# Antibody recognition of a KilAC domain

The surface covered by this antibody Fv lay on a phage antirepressor KilAC domain-containing protein from Pseudomonadota. It was mostly helical, mixing hydrophobic side chains with polar and charged ones, and adjoining loops supplied further charges.

Target sequence: FVDRYCTASGSMSFRQVAKLLKAKEPDLRLFLLENDIMYRLGGTMTPRHQHIDAGRFEVKTGTSVTSNHAFSQARFTAKGVRWIGGLWAEHISRGQVA

Starting antibody: VH: EVQLQQSGPELVKPGASVKISCKASGYDFYRYKTHWVKQSHGKSLEWVGYTNAFVGSPGYNQKFKSKATLTLDNSSRTAYMELRSLTSEDSAVYYCVRSYSNIRERVWDYWGQGTTLTVSS VL: DIKMTQSPSSMYASLGERVTITCKASQGISDDLSWFQQKPGKSPKTLIYRANNLLDGVPSRFSGSGSGQDYSLTISSLEYEDMGIYYCLQTNQHPLTFGAGTKLELK

The predicted pose of the binder on its target:
């Protein structure tokens, strides 16, 4: 199931992770920000270094074809998805969202 | 009542290590971050890093990553900062401080009493 | 690293005087700015979070203002117990960084 949703690079986007966890995107985003898993860099959700170093994220960069400007996109590795899934499940069971 | 009780003052020799504790009471330790702050010569404040009891992974000011190790013990509701390879420049008062986790507010609302570290030959 | 520049570094003021202390960030910090007071021999005490929100129990004579890079702490009518050193802290980006402090003394 985690492997089924991974791209050819073995990673998942934020939207794919939210779908996998059956989480509302705003709730998952707030969860990631409040727990210092990610932060906003110029409005873009960016993993904190300690989690990249742990192999939980990779950052994909490129240039937009339509606007011709650079972009950066964080992707969750298979390790990262398992880790976030465990934390999210614990978060829900402790009622921190409620 | 919320309290952060730090371990007592330390007088140590250069090259040694020290471990400072910060015991929390009066709140759900699991739901808050604990930050560490160095105050040199009674004025200059520097952020060392933090622990997040829920996530478990510490975050560091890169300046202190080779000097400090931040840990915690959820069962005793205690945060720890170990400082290694001590020099006279590490002499300071060190504070722990609780951080409310709400991203919109990021409130540092309760400070420990401070731990004075003196490194002298 | 975001540099926080506090002004003035020290000042004298009279009881009842309006006091303003400023803090400038080297880049925008989206109101992620706190103010602390530290009295001699004591731990810092938080006054204001997110630029303009008073922490419970802080006297209403304290107020915060500003946005972007420029922030201020104002004491509307100085009282004797307001002596001490005031610090700002940005919490927008790691590493979290403090201003150098403003020492406030009575004339």
């Amino acid at each position: 199931f985690v492997d089924r949703y991974c791209t050819a690079s073995g990673s998942m986007s934020f939207r794919q992770v939210a779908k996998l966890l059956k989480a509302k995107e705003p709730d998952l985003r707030l969860f990631l920000l409040e727990n210092d898993i990610m932060y906003r860099l110029g409005g873009t959700m960016t993993p904190r270094h300690q989690h990249i170093d742990a192999g939980r994220f990779e950052v994909k960069t490129g240039t937009s074809v339509t606007s011709n400007h650079a972009f950066s996109q964080a992707r969750f590795t298979a390790k990262g998805v398992r880790w976030i899934g465990g934390l999210w499940a614990e978060h829900i069971s402790r009622g921190q969202v409620a | 009542e919320v309290q952060l009780q730090q371990s007592g003052p330390e007088l140590v020799k250069p090259g040694a290590s020290v471990k400072i504790s910060c015991k929390a009471s009066g709140y759900d330790f699991y739901r808050y971050k604990t930050h560490w702050v160095k105050q040199s010569h009674g004025k200059s404040l520097e952020w060392v890093g933090y622990t997040n009891a829920f996530v478990g992974s510490p975050g560091y000011n890169q300046k202190f990553k080779s000097k400090a190790t931040l840990t915690l013990d959820n069962s005793s509701r205690t945060a720890y900062m170990e400082l290694r390879s001590l020099t006279s420049e590490d002499s300071a008062v060190y504070y722990c401080v609780r951080s409310y986790s709400n991203i919109r507010e990021r409130v540092w609302d309760y400070w420990g009493q401070g731990t004075t570290l003196t490194v002298s030959s | 690293d975001i540099k926080m520049t506090q002004s003035p570094s020290s000042m004298y003021a009279s009881l009842g005087e309006r006091v303003t202390i400023t803090c400038k960030a080297s880049q925008g910090i989206s109101d992620d700015l706190s103010w602390f007071q530290q009295k001699p021999g004591k731990s810092p005490k938080t006054l204001i979070y997110r630029a303009n929100n008073l922490l419970d129990g802080v006297p209403s004579r304290f107020s915060g203002s500003g946005s972007g890079q420029d922030y201020s702490l104002t004491i509307s009518s100085l009282e004797y117990e307001d002596m001490g050193i005031y610090y700002c802290l940005q919490t927008n980006q790691h590493p979290l960084t403090f201003g150098a402090g403003t020492k406030l003394e009575l004339k």

All structures and binding outcomes described here were computational predictions, and none was measured in the laboratory. Residues are numbered sequentially along each chain, without an antibody numbering scheme. Each design was made from and compared with the incumbent, the best design up to that point.

## Design 1

Heavy-chain F54->R + S57->L + light-chain H94->Y gave a large predicted loss. Heavy-chain F54 had rested against target F31, N35, L87, E90 and H91, while heavy-chain S57 only grazed the surface. Light-chain H94 had hydrogen-bonded to target R48. The mutant could not be placed reliably. A charge in the partly hydrophobic phenylalanine site was a plausible cause, though not an isolated one.

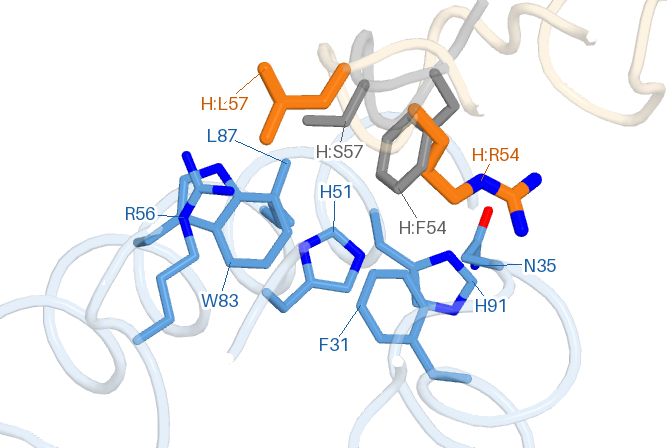
Heavy-chain F54->R + S57->L are shown with old side chains gray, new ones orange and target residues, including F31, H51 and L87, blue. Each close-up shows one of several predicted models, with close polar atoms joined by dashes; the text counts only contacts that most of the models share.

## Design 2

The calculation disfavored heavy-chain K33->N + F54->Y + light-chain H94->Q. Heavy-chain K33 had formed a salt bridge with target D36 and a hydrogen bond to the backbone of target E34. A shorter, neutral asparagine could not keep that bridge, but with no dependable model of the complex, the other mutations remained equally suspect.

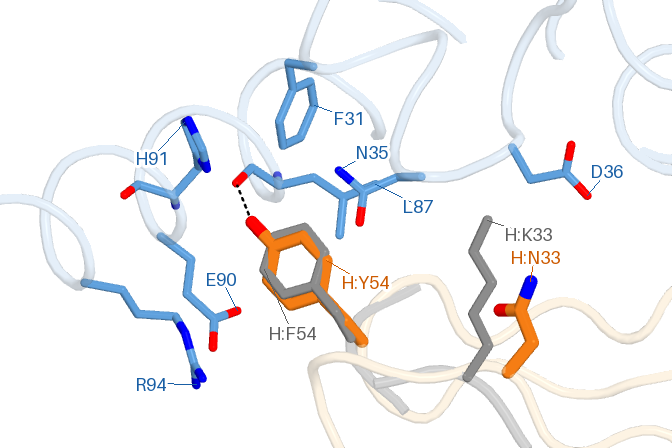
Heavy-chain F54->Y + K33->N appear with target F31, N35, D36 and H91.

## Design 3

Predicted affinity decreased sharply with heavy-chain D28->Y + Y30->F + Y50->H. In the incumbent, heavy-chain D28 paired with the charge of target R94, and heavy-chain Y30 and Y50 hydrogen-bonded to target E90 and Q50, respectively. The new binding geometry was uncertain, but removing the carboxylate and both original hydroxyls may have cost too much polar complementarity.

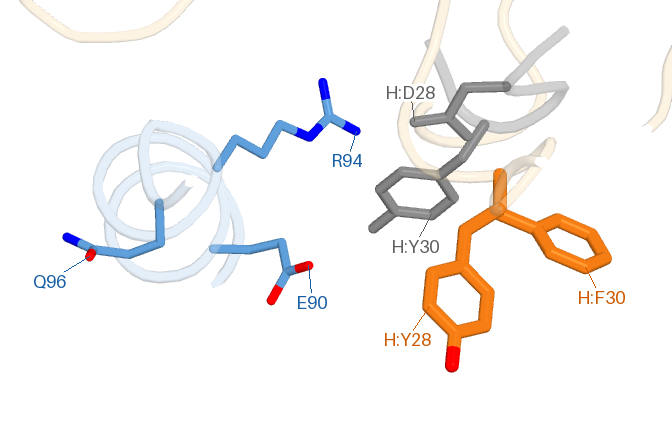
Heavy-chain Y30->F + D28->Y are drawn with target E90, R94 and Q96.

## Design 4

On its own, heavy-chain Y50->R produced a predicted loss. The tyrosine had lain against target D36 while bonding to target Q50. Arginine might seem a natural partner for aspartate, yet no convincing complex emerged. The site may have preferred a flat, neutral ring, particularly with the positive target R48 nearby.

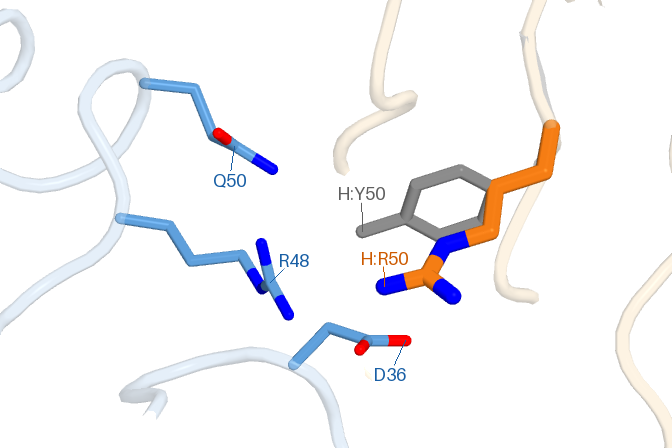
Heavy-chain Y50->R is laid onto the incumbent's pose beside target D36, R48 and Q50.

## Design 5

Heavy-chain Y30->L left predicted affinity essentially unchanged, and the incumbent stayed. Leucine gave up the hydrogen bond to target E90 but still leaned on target R94, which heavy-chain F54 now also contacted. The bond therefore seemed dispensable, and nonpolar contact with the long arginine side chain may have been enough.

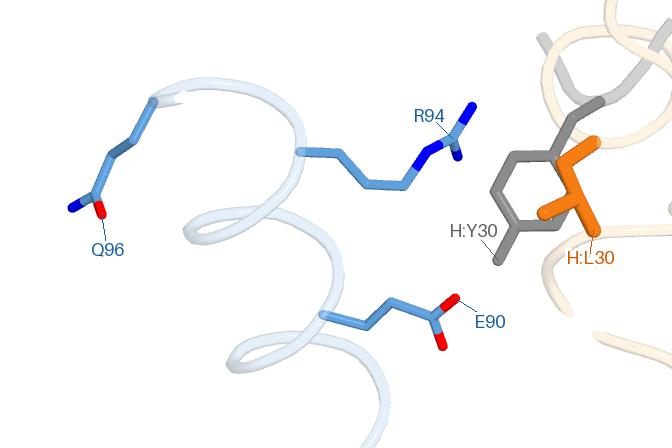
Heavy-chain Y30->L is shown near target E90, R94 and Q96.

## Design 6

Heavy-chain F54->S + S57->R was strongly disfavored by the calculation. Serine was too small to reproduce the broad contact of phenylalanine, and the new arginine occupied a position that had brushed target H51 and R56. A cavity and charge repulsion were both possible, although no trustworthy structure was available to distinguish them.

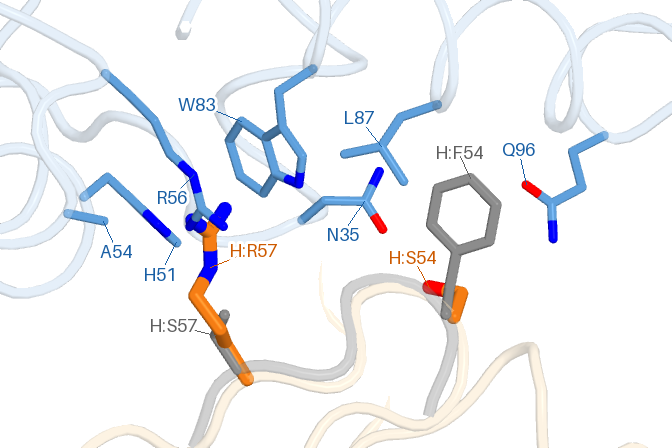
Heavy-chain F54->S + S57->R are overlaid on the incumbent's pose with target N35, H51, R56 and L87.

## Design 7

Heavy-chain V55->T + S101->R gave a predicted gain and became the incumbent. Threonine kept valine's contacts with target N35 and W83 and exchanged target I37 for L87. Whereas serine had only skimmed target E34, arginine reached target N35, lying against it and forming a hydrogen bond. Heavy-chain I103 lost contact with target L33. Either new polar side chain could have suited the surroundings of the target's amide, so neither could be credited alone.

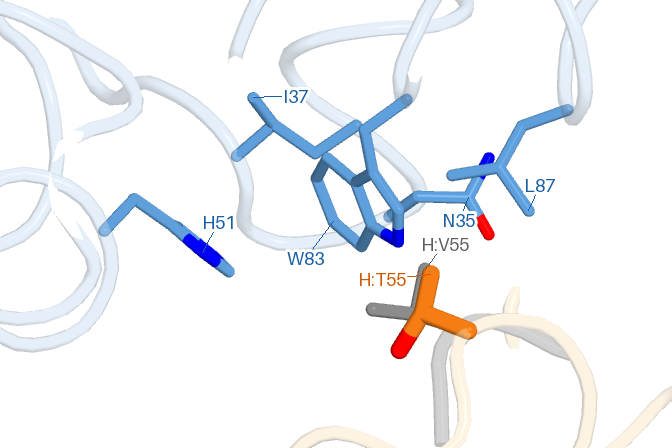
Heavy-chain V55->T is shown among target N35, I37, W83 and L87.

## Design 8

With heavy-chain Y30->E + I103->W, predicted affinity decreased. Glutamate replaced the tyrosine's packing against target E90 and R94 with a salt bridge to the latter. Tryptophan retained isoleucine's contacts with target L30 and E34 and added target L33. These apparently reasonable contacts did not explain the loss.

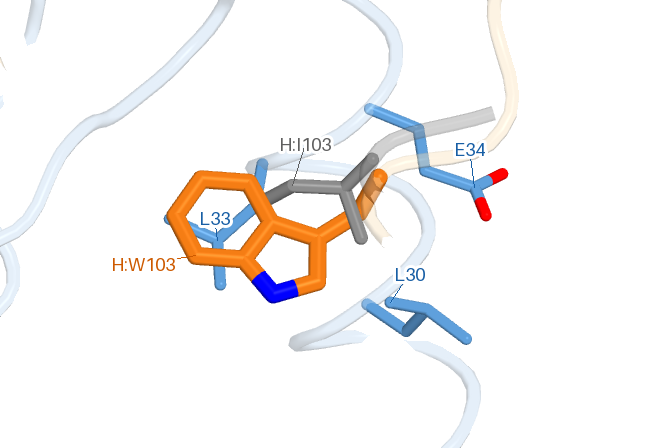
Heavy-chain I103->W appears beside target L30, L33 and E34.

## Design 9

A large predicted loss followed heavy-chain T55->I + I103->T + light-chain H94->Y. The mutations put more bulk near target N35 and W83, reduced the hydrophobic surface facing target L30, and replaced the histidine bonded to target R48. Any of these might have mattered, and the antibody's placement was too uncertain to tell.

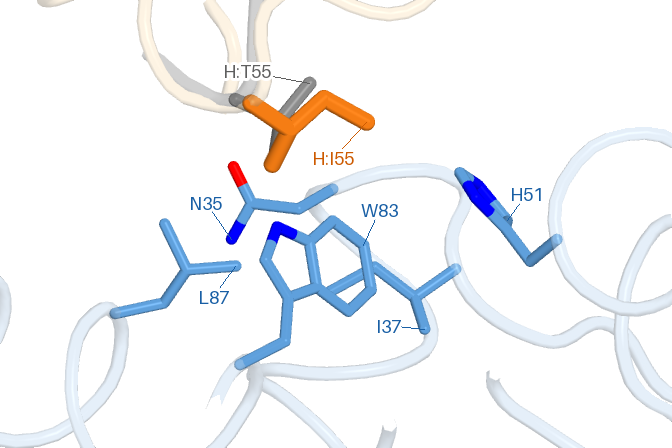
Heavy-chain T55->I is drawn with target N35, I37, W83 and L87.

## Design 10

The calculation strongly disfavored heavy-chain D28->F + K33->R + I103->M and left the binding mode unresolved. Phenylalanine could not maintain the salt bridge to target R94. Arginine kept the charge that had faced target D36, and methionine the hydrophobicity that had faced target L30, but their altered shapes may also have fitted poorly.

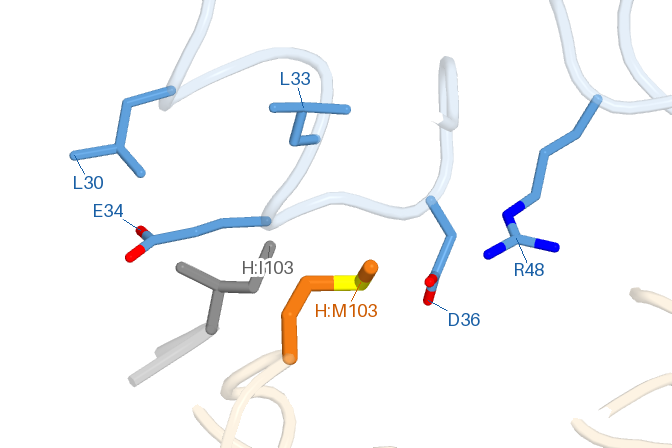
Heavy-chain I103->M is shown with target L30, L33 and E34.

## Design 11

Heavy-chain T55->V + R101->S + I103->T brought a predicted loss. The first two mutations restored starting residues: valine returned to target I37, and serine lacked arginine's hydrogen bond to target N35. The new threonine kept a backbone bond to target E34 but lost isoleucine's packing. Hydrogen bonds from heavy-chain N52 to target N35 and from the heavy-chain P58 backbone to target Q50 also disappeared, suggesting a general loosening.

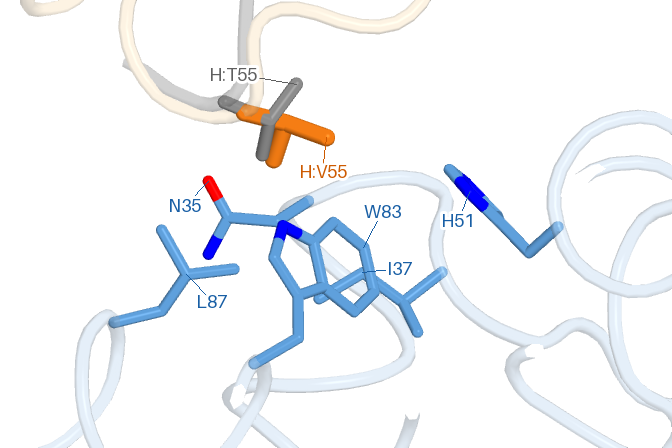
Heavy-chain T55->V appears among target N35, I37, W83 and L87.

## Design 12

For heavy-chain F54->I + T55->A + light-chain H94->W, predicted affinity decreased steeply. Isoleucine still met target F31 and N35 but no longer L87, E90 or H91, and alanine scarcely reached threonine's former partners. Tryptophan spread across target D36, R48 and Q50 without histidine's hydrogen bond, while heavy-chain bonds to target Q50 vanished. Extra light-chain contact apparently could not compensate.

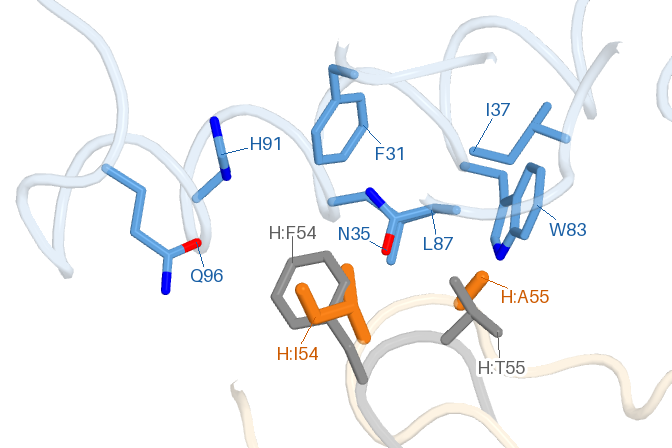
Heavy-chain F54->I + T55->A are drawn with target F31, N35, W83, L87 and H91.

## Design 13

Heavy-chain D28->S + R101->Q was disfavored by the calculation. Serine lost the salt bridge to target R94 and found no lasting partner, while glutamine only brushed target E34 and N35, without arginine's hydrogen bond. Both replacements were shorter and neutral, so lost reach or lost charge could have contributed.

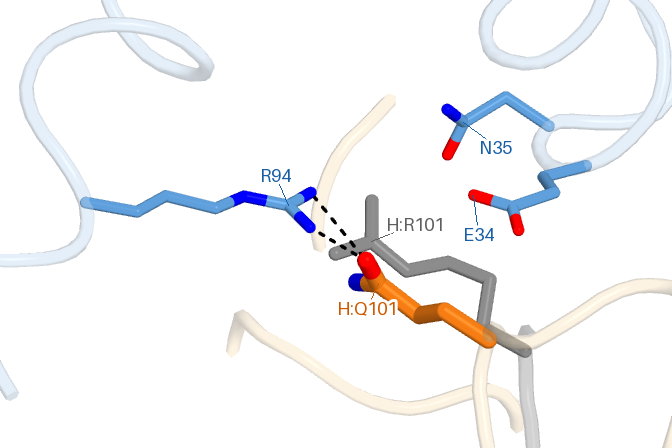
Heavy-chain R101->Q is shown near target E34, N35 and R94.

## Design 14

Predicted affinity increased with heavy-chain P58->A, which was carried forward. Proline's backbone hydrogen bond to target Q50 gave way to a glancing contact, and heavy-chain I103 lost its backbone bond to target E34. The contacts thus offered no explanation, although removing the proline ring may have relaxed CDR-H2.

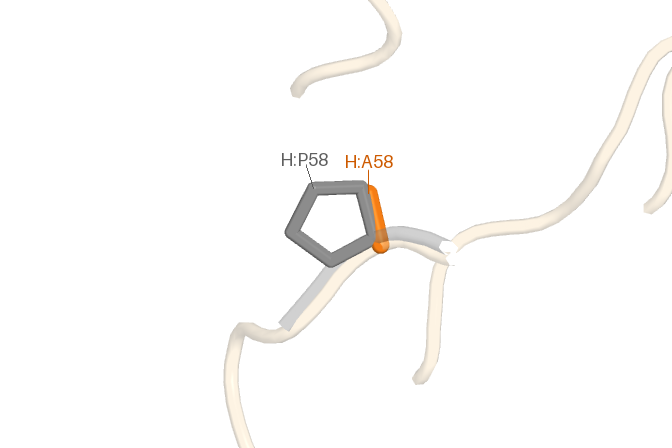
Heavy-chain P58->A is shown with no target residue close enough to draw.

## Design 15

Heavy-chain F54->L + T55->I + light-chain H94->Y led to a large predicted loss. No reliable arrangement of the partners was found. Leucine preserved hydrophobicity but lacked the flat ring that had met target F31 and H91. The other two mutations had also appeared in design 9, so they too may have been responsible.

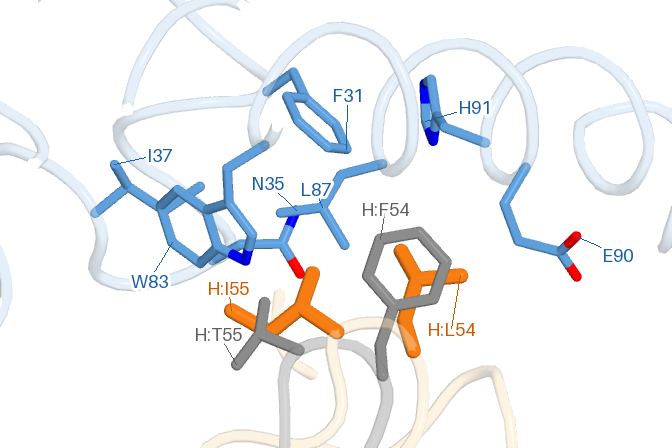
Heavy-chain F54->L + T55->I appear with target F31, W83, L87 and H91.

## Design 16

The calculation favored heavy-chain R31->Q + N102->Y + light-chain L96->Y, and all three entered the incumbent. Where asparagine had merely grazed target E34, heavy-chain Y102 lay against target E34 and H91 and hydrogen-bonded to the histidine. Heavy-chain R101 also bonded to target H91, heavy-chain I103 regained its backbone bond to target E34, and heavy-chain F54 lost contact with target N35.

Heavy-chain position 31 remained marginal to target R94, and light-chain position 96 had no persistent contact before or after. Heavy-chain Y102 was the most visible change, but its contribution was not isolated.

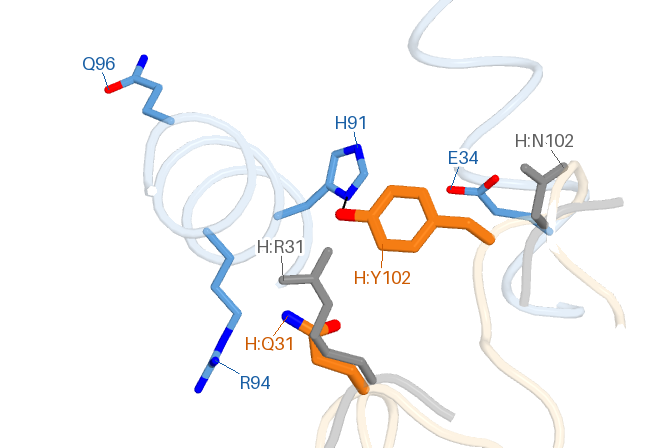
Heavy-chain N102->Y + R31->Q are drawn with target E34, H91 and R94.

## Design 17

Heavy-chain Y102->D caused a large predicted loss. Aspartate gave up the ring's packing and its bond to target H91, and placed a negative charge beside target E34. Heavy-chain R101 switched from target H91 back to N35, and heavy-chain I103 lost its backbone bond. Repulsion and lost packing probably acted together.

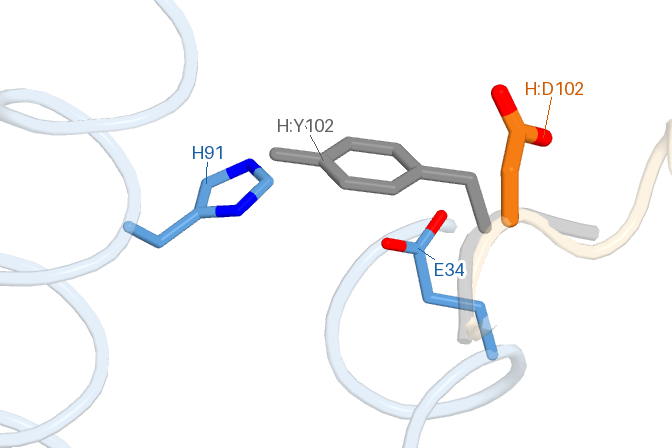
Heavy-chain Y102->D is shown beside target E34 and H91.

## What the target asked of a binder

Design 16 was the best overall, with a large predicted gain over the start and an interface modelled with moderate confidence. It carried heavy-chain R31->Q + V55->T + P58->A + S101->R + N102->Y + light-chain L96->Y.

Final antibody: VH: EVQLQQSGPELVKPGASVKISCKASGYDFYQYKTHWVKQSHGKSLEWVGYTNAFTGSAGYNQKFKSKATLTLDNSSRTAYMELRSLTSEDSAVYYCVRSYRYIRERVWDYWGQGTTLTVSS VL: DIKMTQSPSSMYASLGERVTITCKASQGISDDLSWFQQKPGKSPKTLIYRANNLLDGVPSRFSGSGSGQDYSLTISSLEYEDMGIYYCLQTNQHPYTFGAGTKLELK

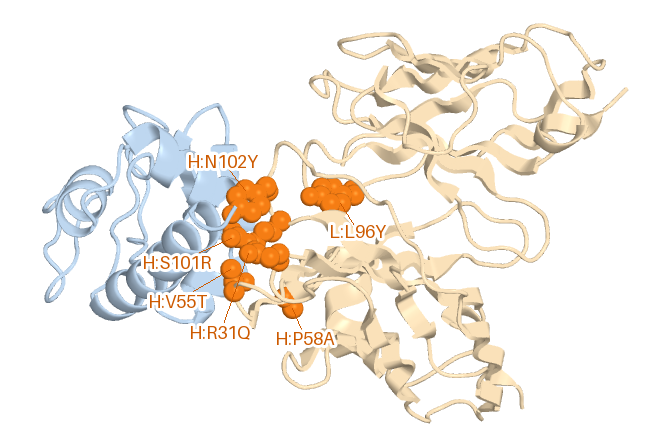
The whole final complex is shown with the target pale blue, the binder pale orange and side chains that differ from the start as orange spheres.

The predictions favored aromatic rings against the target's helices: heavy-chain F54 on target F31, L87, E90 and H91, and heavy-chain Y102 on target E34 and H91. The favored combination also included small, polar heavy-chain T55 near target N35 and W83, a long hydrogen-bond donor at heavy-chain R101, and hydrophobic heavy-chain I103 against target L30. Alanine was preferred to proline at heavy-chain position 58, whose backbone again bonded to target Q50 in the final model, while heavy-chain position 30 tolerated leucine.

Every favored design kept the surrounding polar partners: acidic heavy-chain D28 for target R94, basic heavy-chain K33 for target D36, heavy-chain Y50 and N52 for target Q50 and N35, and light-chain H94 for target R48.

Single mutations argued most directly against arginine at heavy-chain position 50 and aspartate at heavy-chain position 102. The predictions also discouraged replacing heavy-chain D28, K33, F54 or I103, or light-chain H94, although that evidence came only from combined mutations.